A binder for this site on DNA methylase has to hold a surface made mostly of loops, where prolines, glycines and a tryptophan lie among exposed backbone groups and a few charged side chains. The chemical problem is to cover the nonpolar patches while leaving the polar groups with partners, either in the binder or in water.

Target sequence: MSSGKGMGGHQSHASRTTTWLTPPAILRALGDFDLDPCGYPGWPTATRMICLPDDGLAADWAGRVWLNPPYGLAQWAWLAKLAAHGHGTALIFARTETRGFVNEVWGKADALFFLHGRIHFHRPGGERAQANAGAPSVLVAYGPQDVAVLAECSLAGTFIQLNRARRAAA

Starting minibinder, 71 residues: MKKKLIKATFTLEQIIYSDGGITIEKSQITLLFTDKADLKEIVDYHIEFKDRMAKRAAAKGNEFSLEIKIE

Folding the sequences together gives this model.
């Protein structure tokens, strides 16, 4: 229901409490990505990275996309674009009952991978910390290549394939 | 039991040569470490990425480099 996260409002969205850098172990397990449209300067995740002030949501996406979207309501526009693009993987918190998760993940994704255990992240300008803000993490795959990668990856977690046709659910 | 913070700055640079001239793209991140093993992990990660990108850049006649400053 109520998440309570990100209530500070006035502060910079990226540098305070909601920005965390993709762990290298996750990327090593998932192979190479062509585009990260929501990247952080100096933290490499894909061959092409789009970082602020450039708007990765407005850009044309090509190739295999890695998405670690901004935390909060803004993330769902990013996941909607990834779903329409149909070739990539997102890392988000597993708030599976929220409207955005229902619409963009349960309604559109091809597979999920619920990560086990503790995940330690770096924050820009800071030390390594646990990404345990009260919610587990999930990898969300769109497209058959990304499904196959999640099904066979070496990460500790639980793979779930969603075998429903997206057009059949209206 | 005094812990010393290690500050590391990672700078990535890509130089792209094209008919329209030269494009230079530079990005940078600074991180703090209390554990040398954590520092090594992130250094190795950046070097691994740089090595892949340098090969891809060279194949296209471009350049990709990494500079690490540890303080």
């Amino acid at each position: 229901m109520s998440s309570g996260k990100g209530m500070g409002g006035h502060q910079s969205h990226a540098s305070r409490t909601t920005t965390w850098l993709t762990p290298p172990a996750i990327l090593r397990a998932l192979g190479d990505f062509d585009l990260d449209p929501c990247g952080y300067p100096g933290w490499p995740t894909a061959t092409r990275m789009i970082c602020l002030p450039d708007d990765g949501l407005a850009a044309d996406w090509a190739g295999r996309v890695w998405l670690n979207p901004p935390y909060g309501l803004a993330q769902w526009a990013w996941l909607a674009k990834l779903a329409a693009h149909g070739h990539g993987t997102a890392l988000i918190f597993a708030r599976t009952e929220t409207r955005g998760f229902v619409n963009e993940v349960w309604g559109k994704a091809d597979a999920l991978f619920f990560l086990h255990g503790r995940i330690h992240f770096h924050r820009p300008g800071g030390e390594r910390a646990q990404a345990n803000a009260g919610a587990p993490s999930v990898l969300v795959a769109y497209g058959p290549q990304d499904v196959a990668v999640l099904a066979e990856c070496s990460l500790a977690g639980t793979f779930i394939q969603l075998n429903r046709a997206r057009r059949a659910a209206a | 039991m005094k812990k010393k913070l290690i500050k590391a700055t990672f700078t990535l640079e890509q130089i792209i040569y094209s008919d329209g001239g030269i494009t230079i793209e530079k990005s940078q991140i600074t991180l703090l470490f209390t554990d040398k093993a954590d520092l090594k992990e992130i250094v190795d990660y950046h070097i691994e990425f740089k090595d892949r990108m340098a090969k891809r850049a060279a194949a296209k006649g471009n350049e990709f480099s990494l500079e690490i400053k540890i303080e």

The binder meets the site with strands and a helix. Its second strand makes backbone hydrogen bonds with target Gly125 and Gly126, while its helix lies across target Pro24 and the loop from Gly42 to Thr47. Each variant is made from the template, meaning the best design so far. All structures and changes in binding described here are computed, and none has been checked by experiment.

## Variant 1: R52H

For the R52H variant, we'd expect weaker binding than the template's. Arg52, on the binder helix, forms a salt bridge with target Asp32, whereas histidine only grazes target Thr47. Shorter and mostly uncharged, histidine is probably a poor partner for the carboxylate. Arg52 stays.

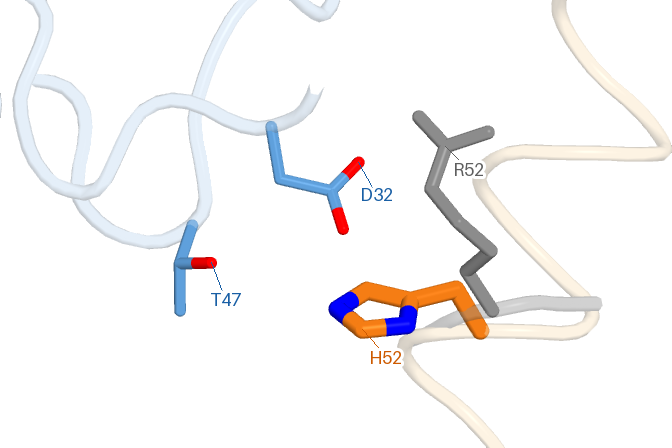
R52H beside target Asp32 and Thr47, with the old side chain in gray, the new one in orange and target residues in blue. The close-ups each come from a single predicted structure, whose polar contacts are dashed; the text follows the consensus of the predictions, so the two can differ.

## Variant 2: F49I

Per the model, F49I probably impairs recognition of the target. The helix residue Phe49 rests against target Pro44 and Ala46, but isoleucine reaches only Pro44. Other helix residues gain contacts, while binder Ile29 loses target Trp43 and binder Thr30 loses its hydrogen bond to target Gly125. A compact, branched side chain seems unable to replace the ring, and the edit is dropped.

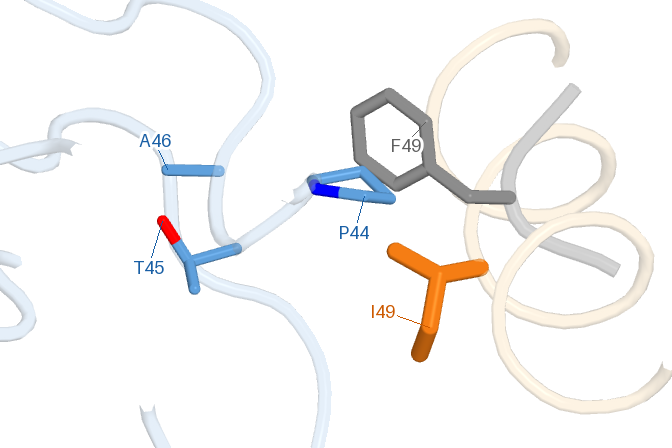
F49I with target Pro44, Thr45 and Ala46.

## Variant 3: R56S

R56S, when placed in the template, is predicted to leave binding about where it was. Arg56, farther along the binder helix, leans on target Thr47, and serine finds no lasting contact. That packing appears dispensable in this setting, but with no gain the template keeps arginine.

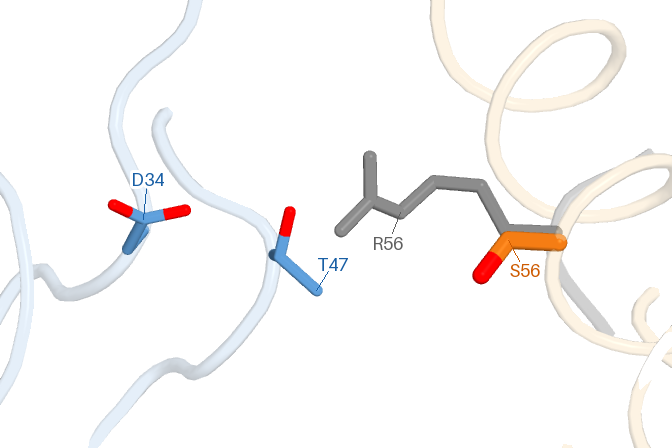
R56S with target Asp34 and Thr47.

## Variant 4: L5H

The L5H form of the binder is expected to grip the target about as tightly as the template. Leu5, in a binder loop, only brushes target Glu127, while histidine packs against it and adds a hydrogen bond. The new bond may merely replace one that each partner could make with water. Leu5 is retained.

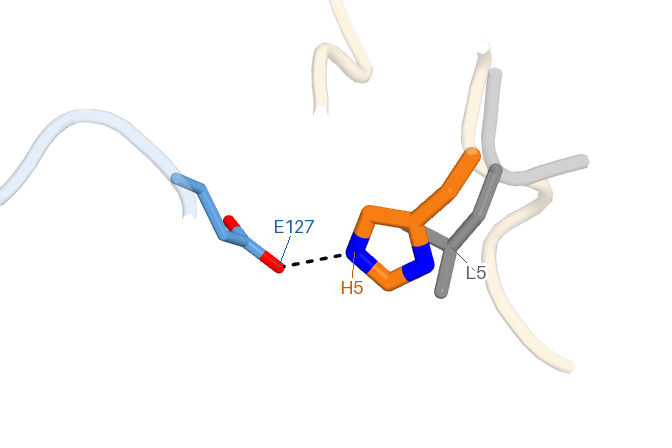
L5H with target Glu127.

## Variant 5: F33Y

For the F33Y variant, we'd expect binding to be far weaker than the template's. Phe33, on the binder's second strand, lies against target His122, and tyrosine nearly loses that contact. Binder Ile29 and Leu32 also lose packing on target Leu21 and Gly126, respectively, although the helix gains contacts. Perhaps the added hydroxyl fits poorly and unsettles the strand. Phe33 stays.

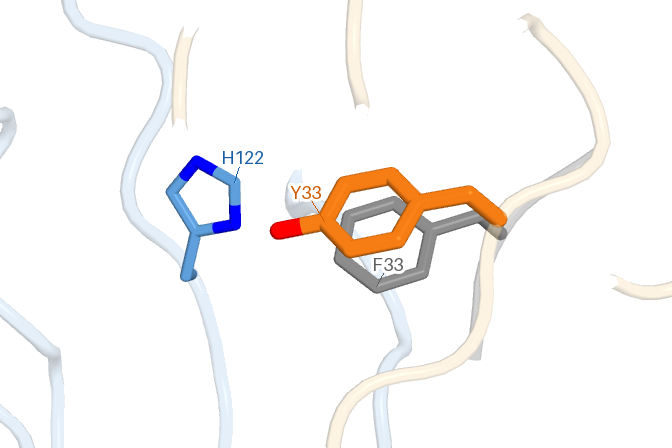
F33Y with target His122.

## Variant 6: E41Q

The model suggests that E41Q impairs recognition of the target. Glu41, on the binder helix, pairs with target Arg128, whereas glutamine makes only a glancing contact with target Arg28. Since the two side chains are similar in size, loss of the negative charge is the likely cause. The template is unchanged.

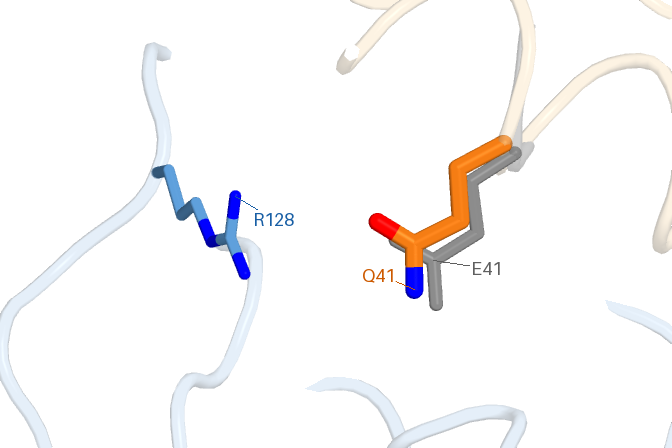
E41Q with target Arg128.

## Variant 7: L31T

Placing L31T in the template leaves predicted binding roughly unchanged. Leu31, on the binder's second strand, contacts target Trp43 and His122. Threonine keeps only Trp43, and binder Phe33 also loses its packing on His122. Threonine's preference for strands might compensate, but the contacts alone do not explain the tolerance. The edit is not carried forward.

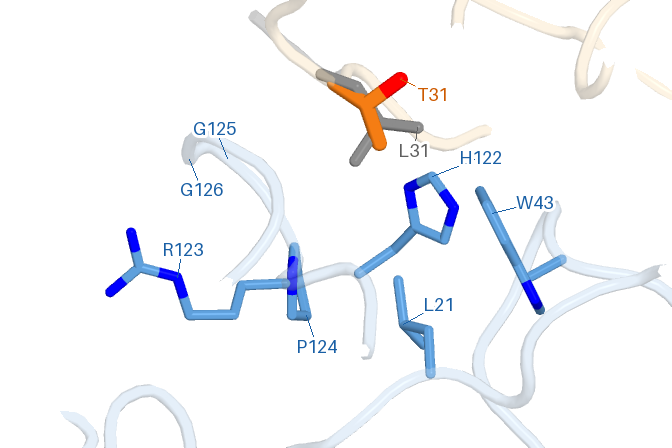
L31T with target Leu21, Trp43 and the stretch from His122 to Gly126.

## Variant 8: Q28V

The Q28V form is predicted to grip the target less tightly. At this position on the binder's second strand, glutamine and valine alike only skim target Pro41 and Gly42, so the contacts offer no explanation for the loss. Gln28 stays.

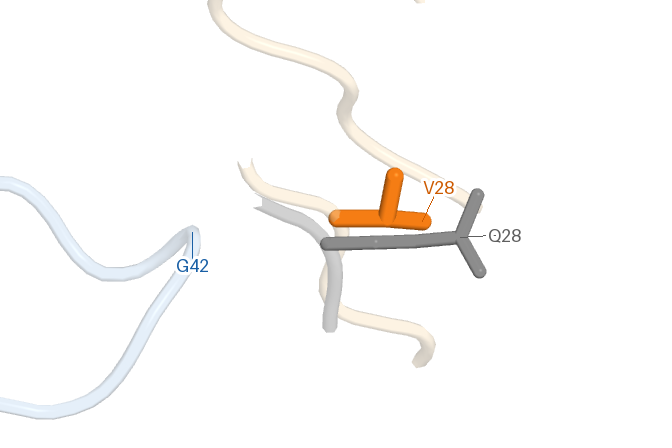
Q28V with target Gly42.

## Variant 9: H46N

With H46N, we'd expect weaker binding than the template's. His46, on the binder helix, hydrogen bonds to the backbone of target Gly42 and packs against Trp43 and Pro44. Asparagine retains only the Pro44 contact. Histidine probably suits this loop because one ring supplies both a polar edge and a flat packing face, and the template keeps it.

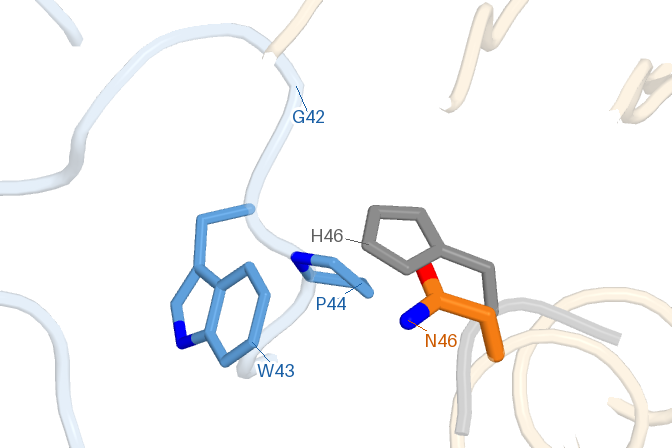
H46N with target Gly42, Trp43 and Pro44.

## Variant 10: L12F

Per the model, L12F probably enhances recognition of the target. Leu12, on the binder's first strand, sits against target Gly42 and Pro44, and phenylalanine has the same partners. Glycine leaves its backbone accessible and proline packs well against aromatic faces, so a flat ring may cover this patch more closely. This variant becomes the template.

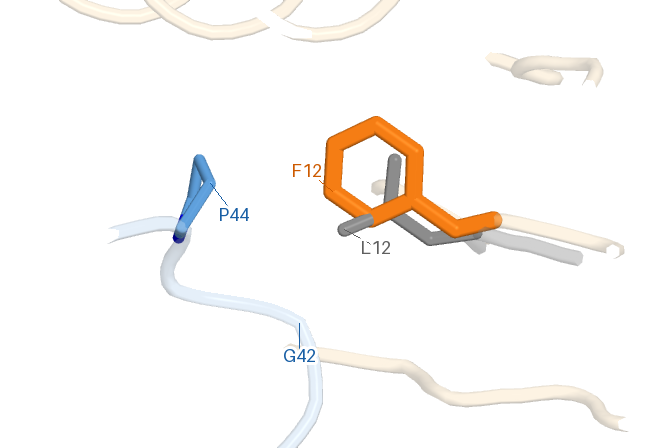
L12F with target Gly42 and Pro44.

## Variant 11: L32Y

L32Y, added to the new template, leaves computed binding about where it was. Side-chain packing at this binder strand position moves from target Gly126 and Glu127 to Gly125 and Gly126. Binder Lys3 loses a salt bridge to target Glu127, and binder Ile29 loses target Leu21. The backbone hydrogen bond to Gly126 survives and may matter more than the side chain. Leu32 stays.

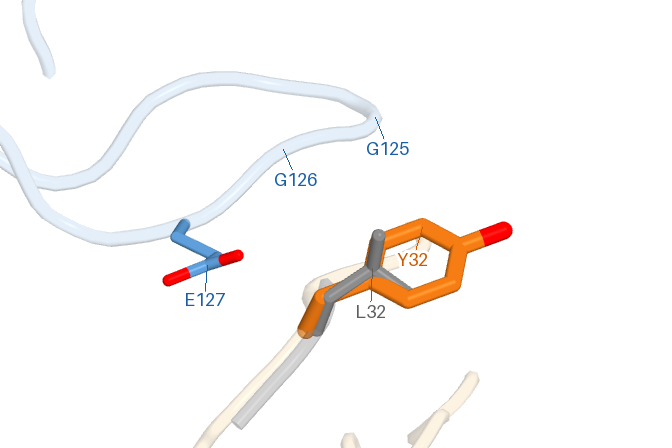
L32Y with target Gly125, Gly126 and Glu127.

## Variant 12: F49Y

The F49Y form is expected to grip the target more tightly. On the binder helix, tyrosine preserves the ring contact with target Pro44 and exchanges packing on target Ala46 for a hydrogen bond to its backbone. This apparently outweighs the loss of the salt bridge between binder Arg52 and target Asp32. Together with F49I, it suggests that the position favors a ring, especially one with a polar tip. F49Y joins L12F in the template.

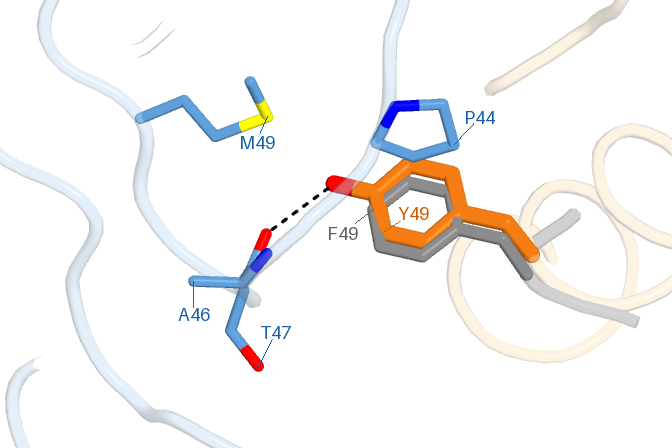
F49Y with target Pro44, Ala46, Thr47 and Met49.

## Variant 13: F12I

For the F12I variant, we'd expect much weaker binding than the template's. Binder Phe12 spans target Gly42 and Pro44, but isoleucine holds only Gly42, and binder Leu32 loses its packing on target Gly125. Leucine at position 12 does reach Pro44, so shape and reach seem to matter beyond hydrophobicity alone. Phe12 stays.

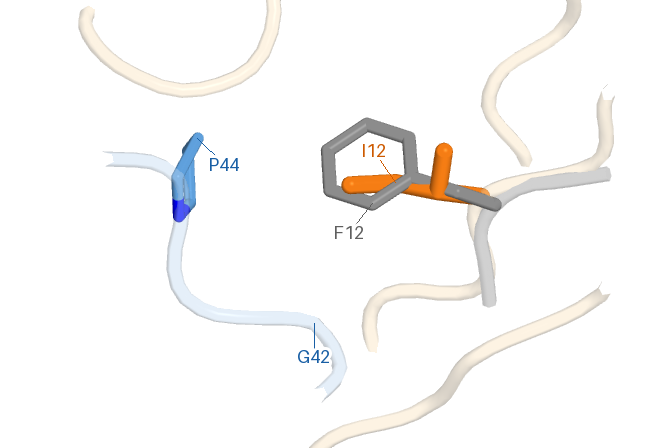
F12I with target Gly42 and Pro44.

## Variant 14: E48Y

According to the model, E48Y probably impairs recognition of the target. Glu48, on the binder helix, forms a salt bridge with target Arg28. Tyrosine instead lies against Arg28 and hydrogen bonds to target Asp32, while binder Arg52 regains its bridge to Asp32. These additions apparently fail to repay the lost charge pair, and Glu48 is kept.

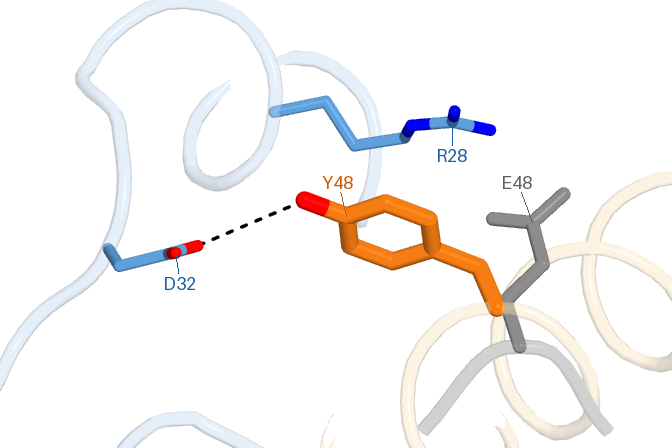
E48Y with target Arg28 and Asp32.

## Variant 15: F12R

F12R, when placed in the template, shifts predicted binding sharply for the worse. Arginine keeps the first strand's contact with target Gly42 but loses Pro44, as isoleucine does. Gains elsewhere, between binder Leu31 and target His122 and between binder Arg52 and target Asp32, do not rescue it. The shared loss points to Pro44 as an important partner for Phe12, which remains.

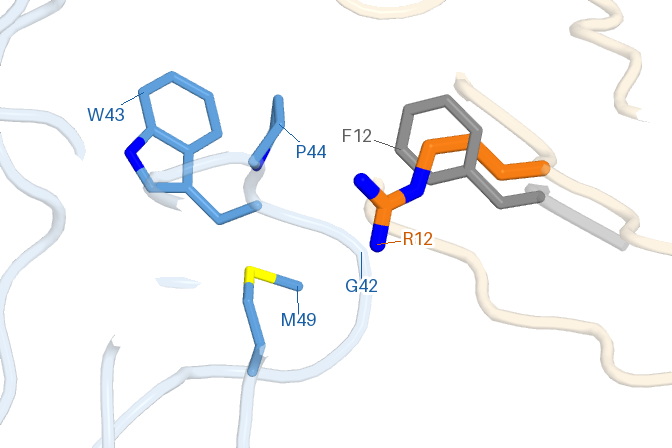
F12R with target Gly42, Trp43, Pro44 and Met49.

## Variant 16: R56T

The R56T form is modelled as gripping the target less tightly. Threonine gives up the contact between binder Arg56 and target Thr47, and binder Leu32 no longer packs against target Gly125. Serine loses Thr47 in the earlier template without a clear penalty, so that contact alone is an insufficient explanation. The changed template or threonine's poor fit to helices may contribute. Arg56 stays.

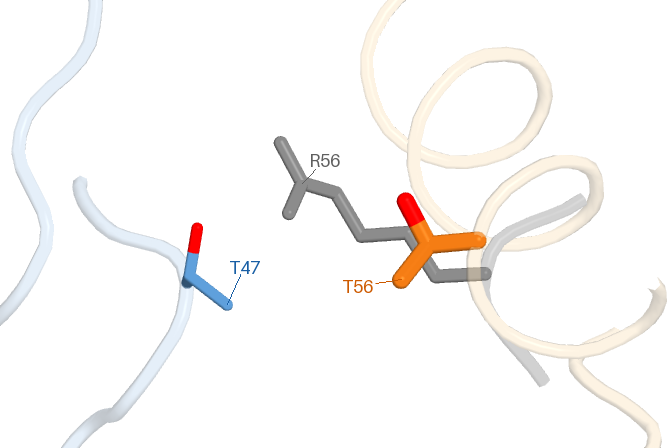
R56T with target Thr47.

## Variant 17: Y45F

For the Y45F variant, we'd expect stronger binding than the template's. In the template, the helix residue Tyr45 contacts target Pro24 and Pro44 and hydrogen bonds to the Pro44 backbone. Phenylalanine gives up that bond but packs against target Leu27 and Trp43 as well as both prolines. Binder Tyr49 gains a hydrogen bond to the backbone of target Thr47, while binder Arg56 loses its contact there. Without the hydroxyl, the ring may settle better into the nonpolar patch. The edit is kept.

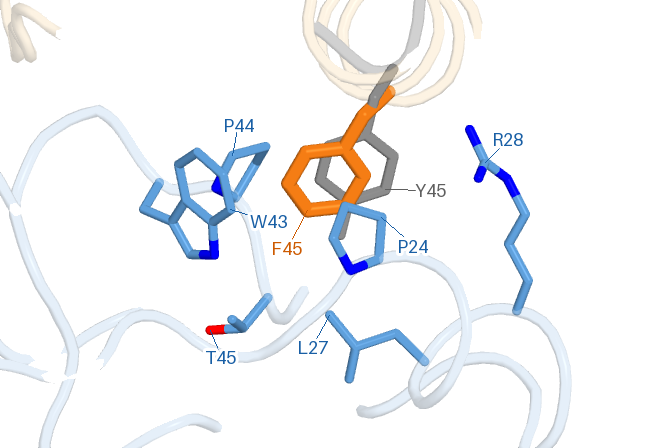
Y45F with target Pro24, Leu27, Arg28, Trp43, Pro44 and Thr45.

## The resulting design

The best design overall is L12F+F49Y+Y45F, which is predicted to bind far better than the starting minibinder.

Final sequence: MKKKLIKATFTFEQIIYSDGGITIEKSQITLLFTDKADLKEIVDFHIEYKDRMAKRAAAKGNEFSLEIKIE

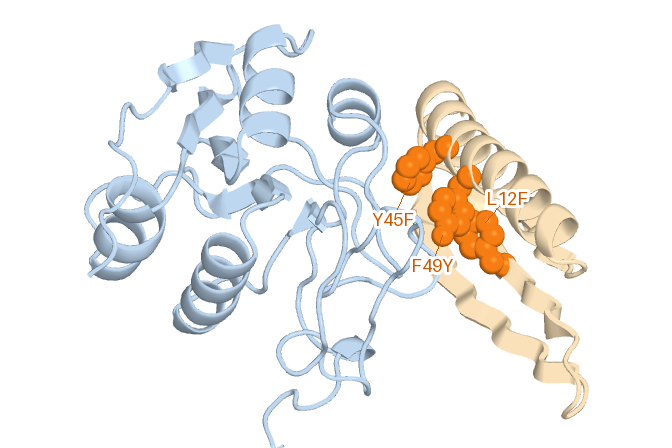
The whole final complex, with the target in pale blue, the binder in pale orange and side chains that differ from the start as orange spheres.

## What this target wants

The predictions favor aromatic rings gathered around target Pro44. On the binder, that means phenylalanine at 12 to cover target Gly42 and Pro44, phenylalanine at 45 for the patch extending to target Pro24, Leu27 and Trp43, and His46 and Tyr49 to combine packing with hydrogen bonds to the target backbone. Binder Ile29 and Ile42 add nonpolar contact with target Trp43, though no variant tests them.

The favored design also joins the backbones of binder Thr30 and Leu32 to target Gly125 and Gly126, and sets binder Phe33 against target His122. Complementary charges are preferred around this core: binder Glu48 with target Arg28, and binder Arg52 with target Asp32, although the latter bridge comes and goes. Binder Glu41 is favored over glutamine in the starting design, but in the final complex it is binder Asp38 that holds target Arg128.

The predictions argue against isoleucine or arginine at binder position 12, removing the ring at 46 or 49, neutralizing the charges at 41, 48 or 52, and placing valine at 28 or threonine at 56. Positions 5, 31 and 32 tolerate the edits tried. A hydroxyl on an aromatic ring has to be judged site by site: predicted binding improves with one at 49, improves without one at 45, and falls steeply with one at 33.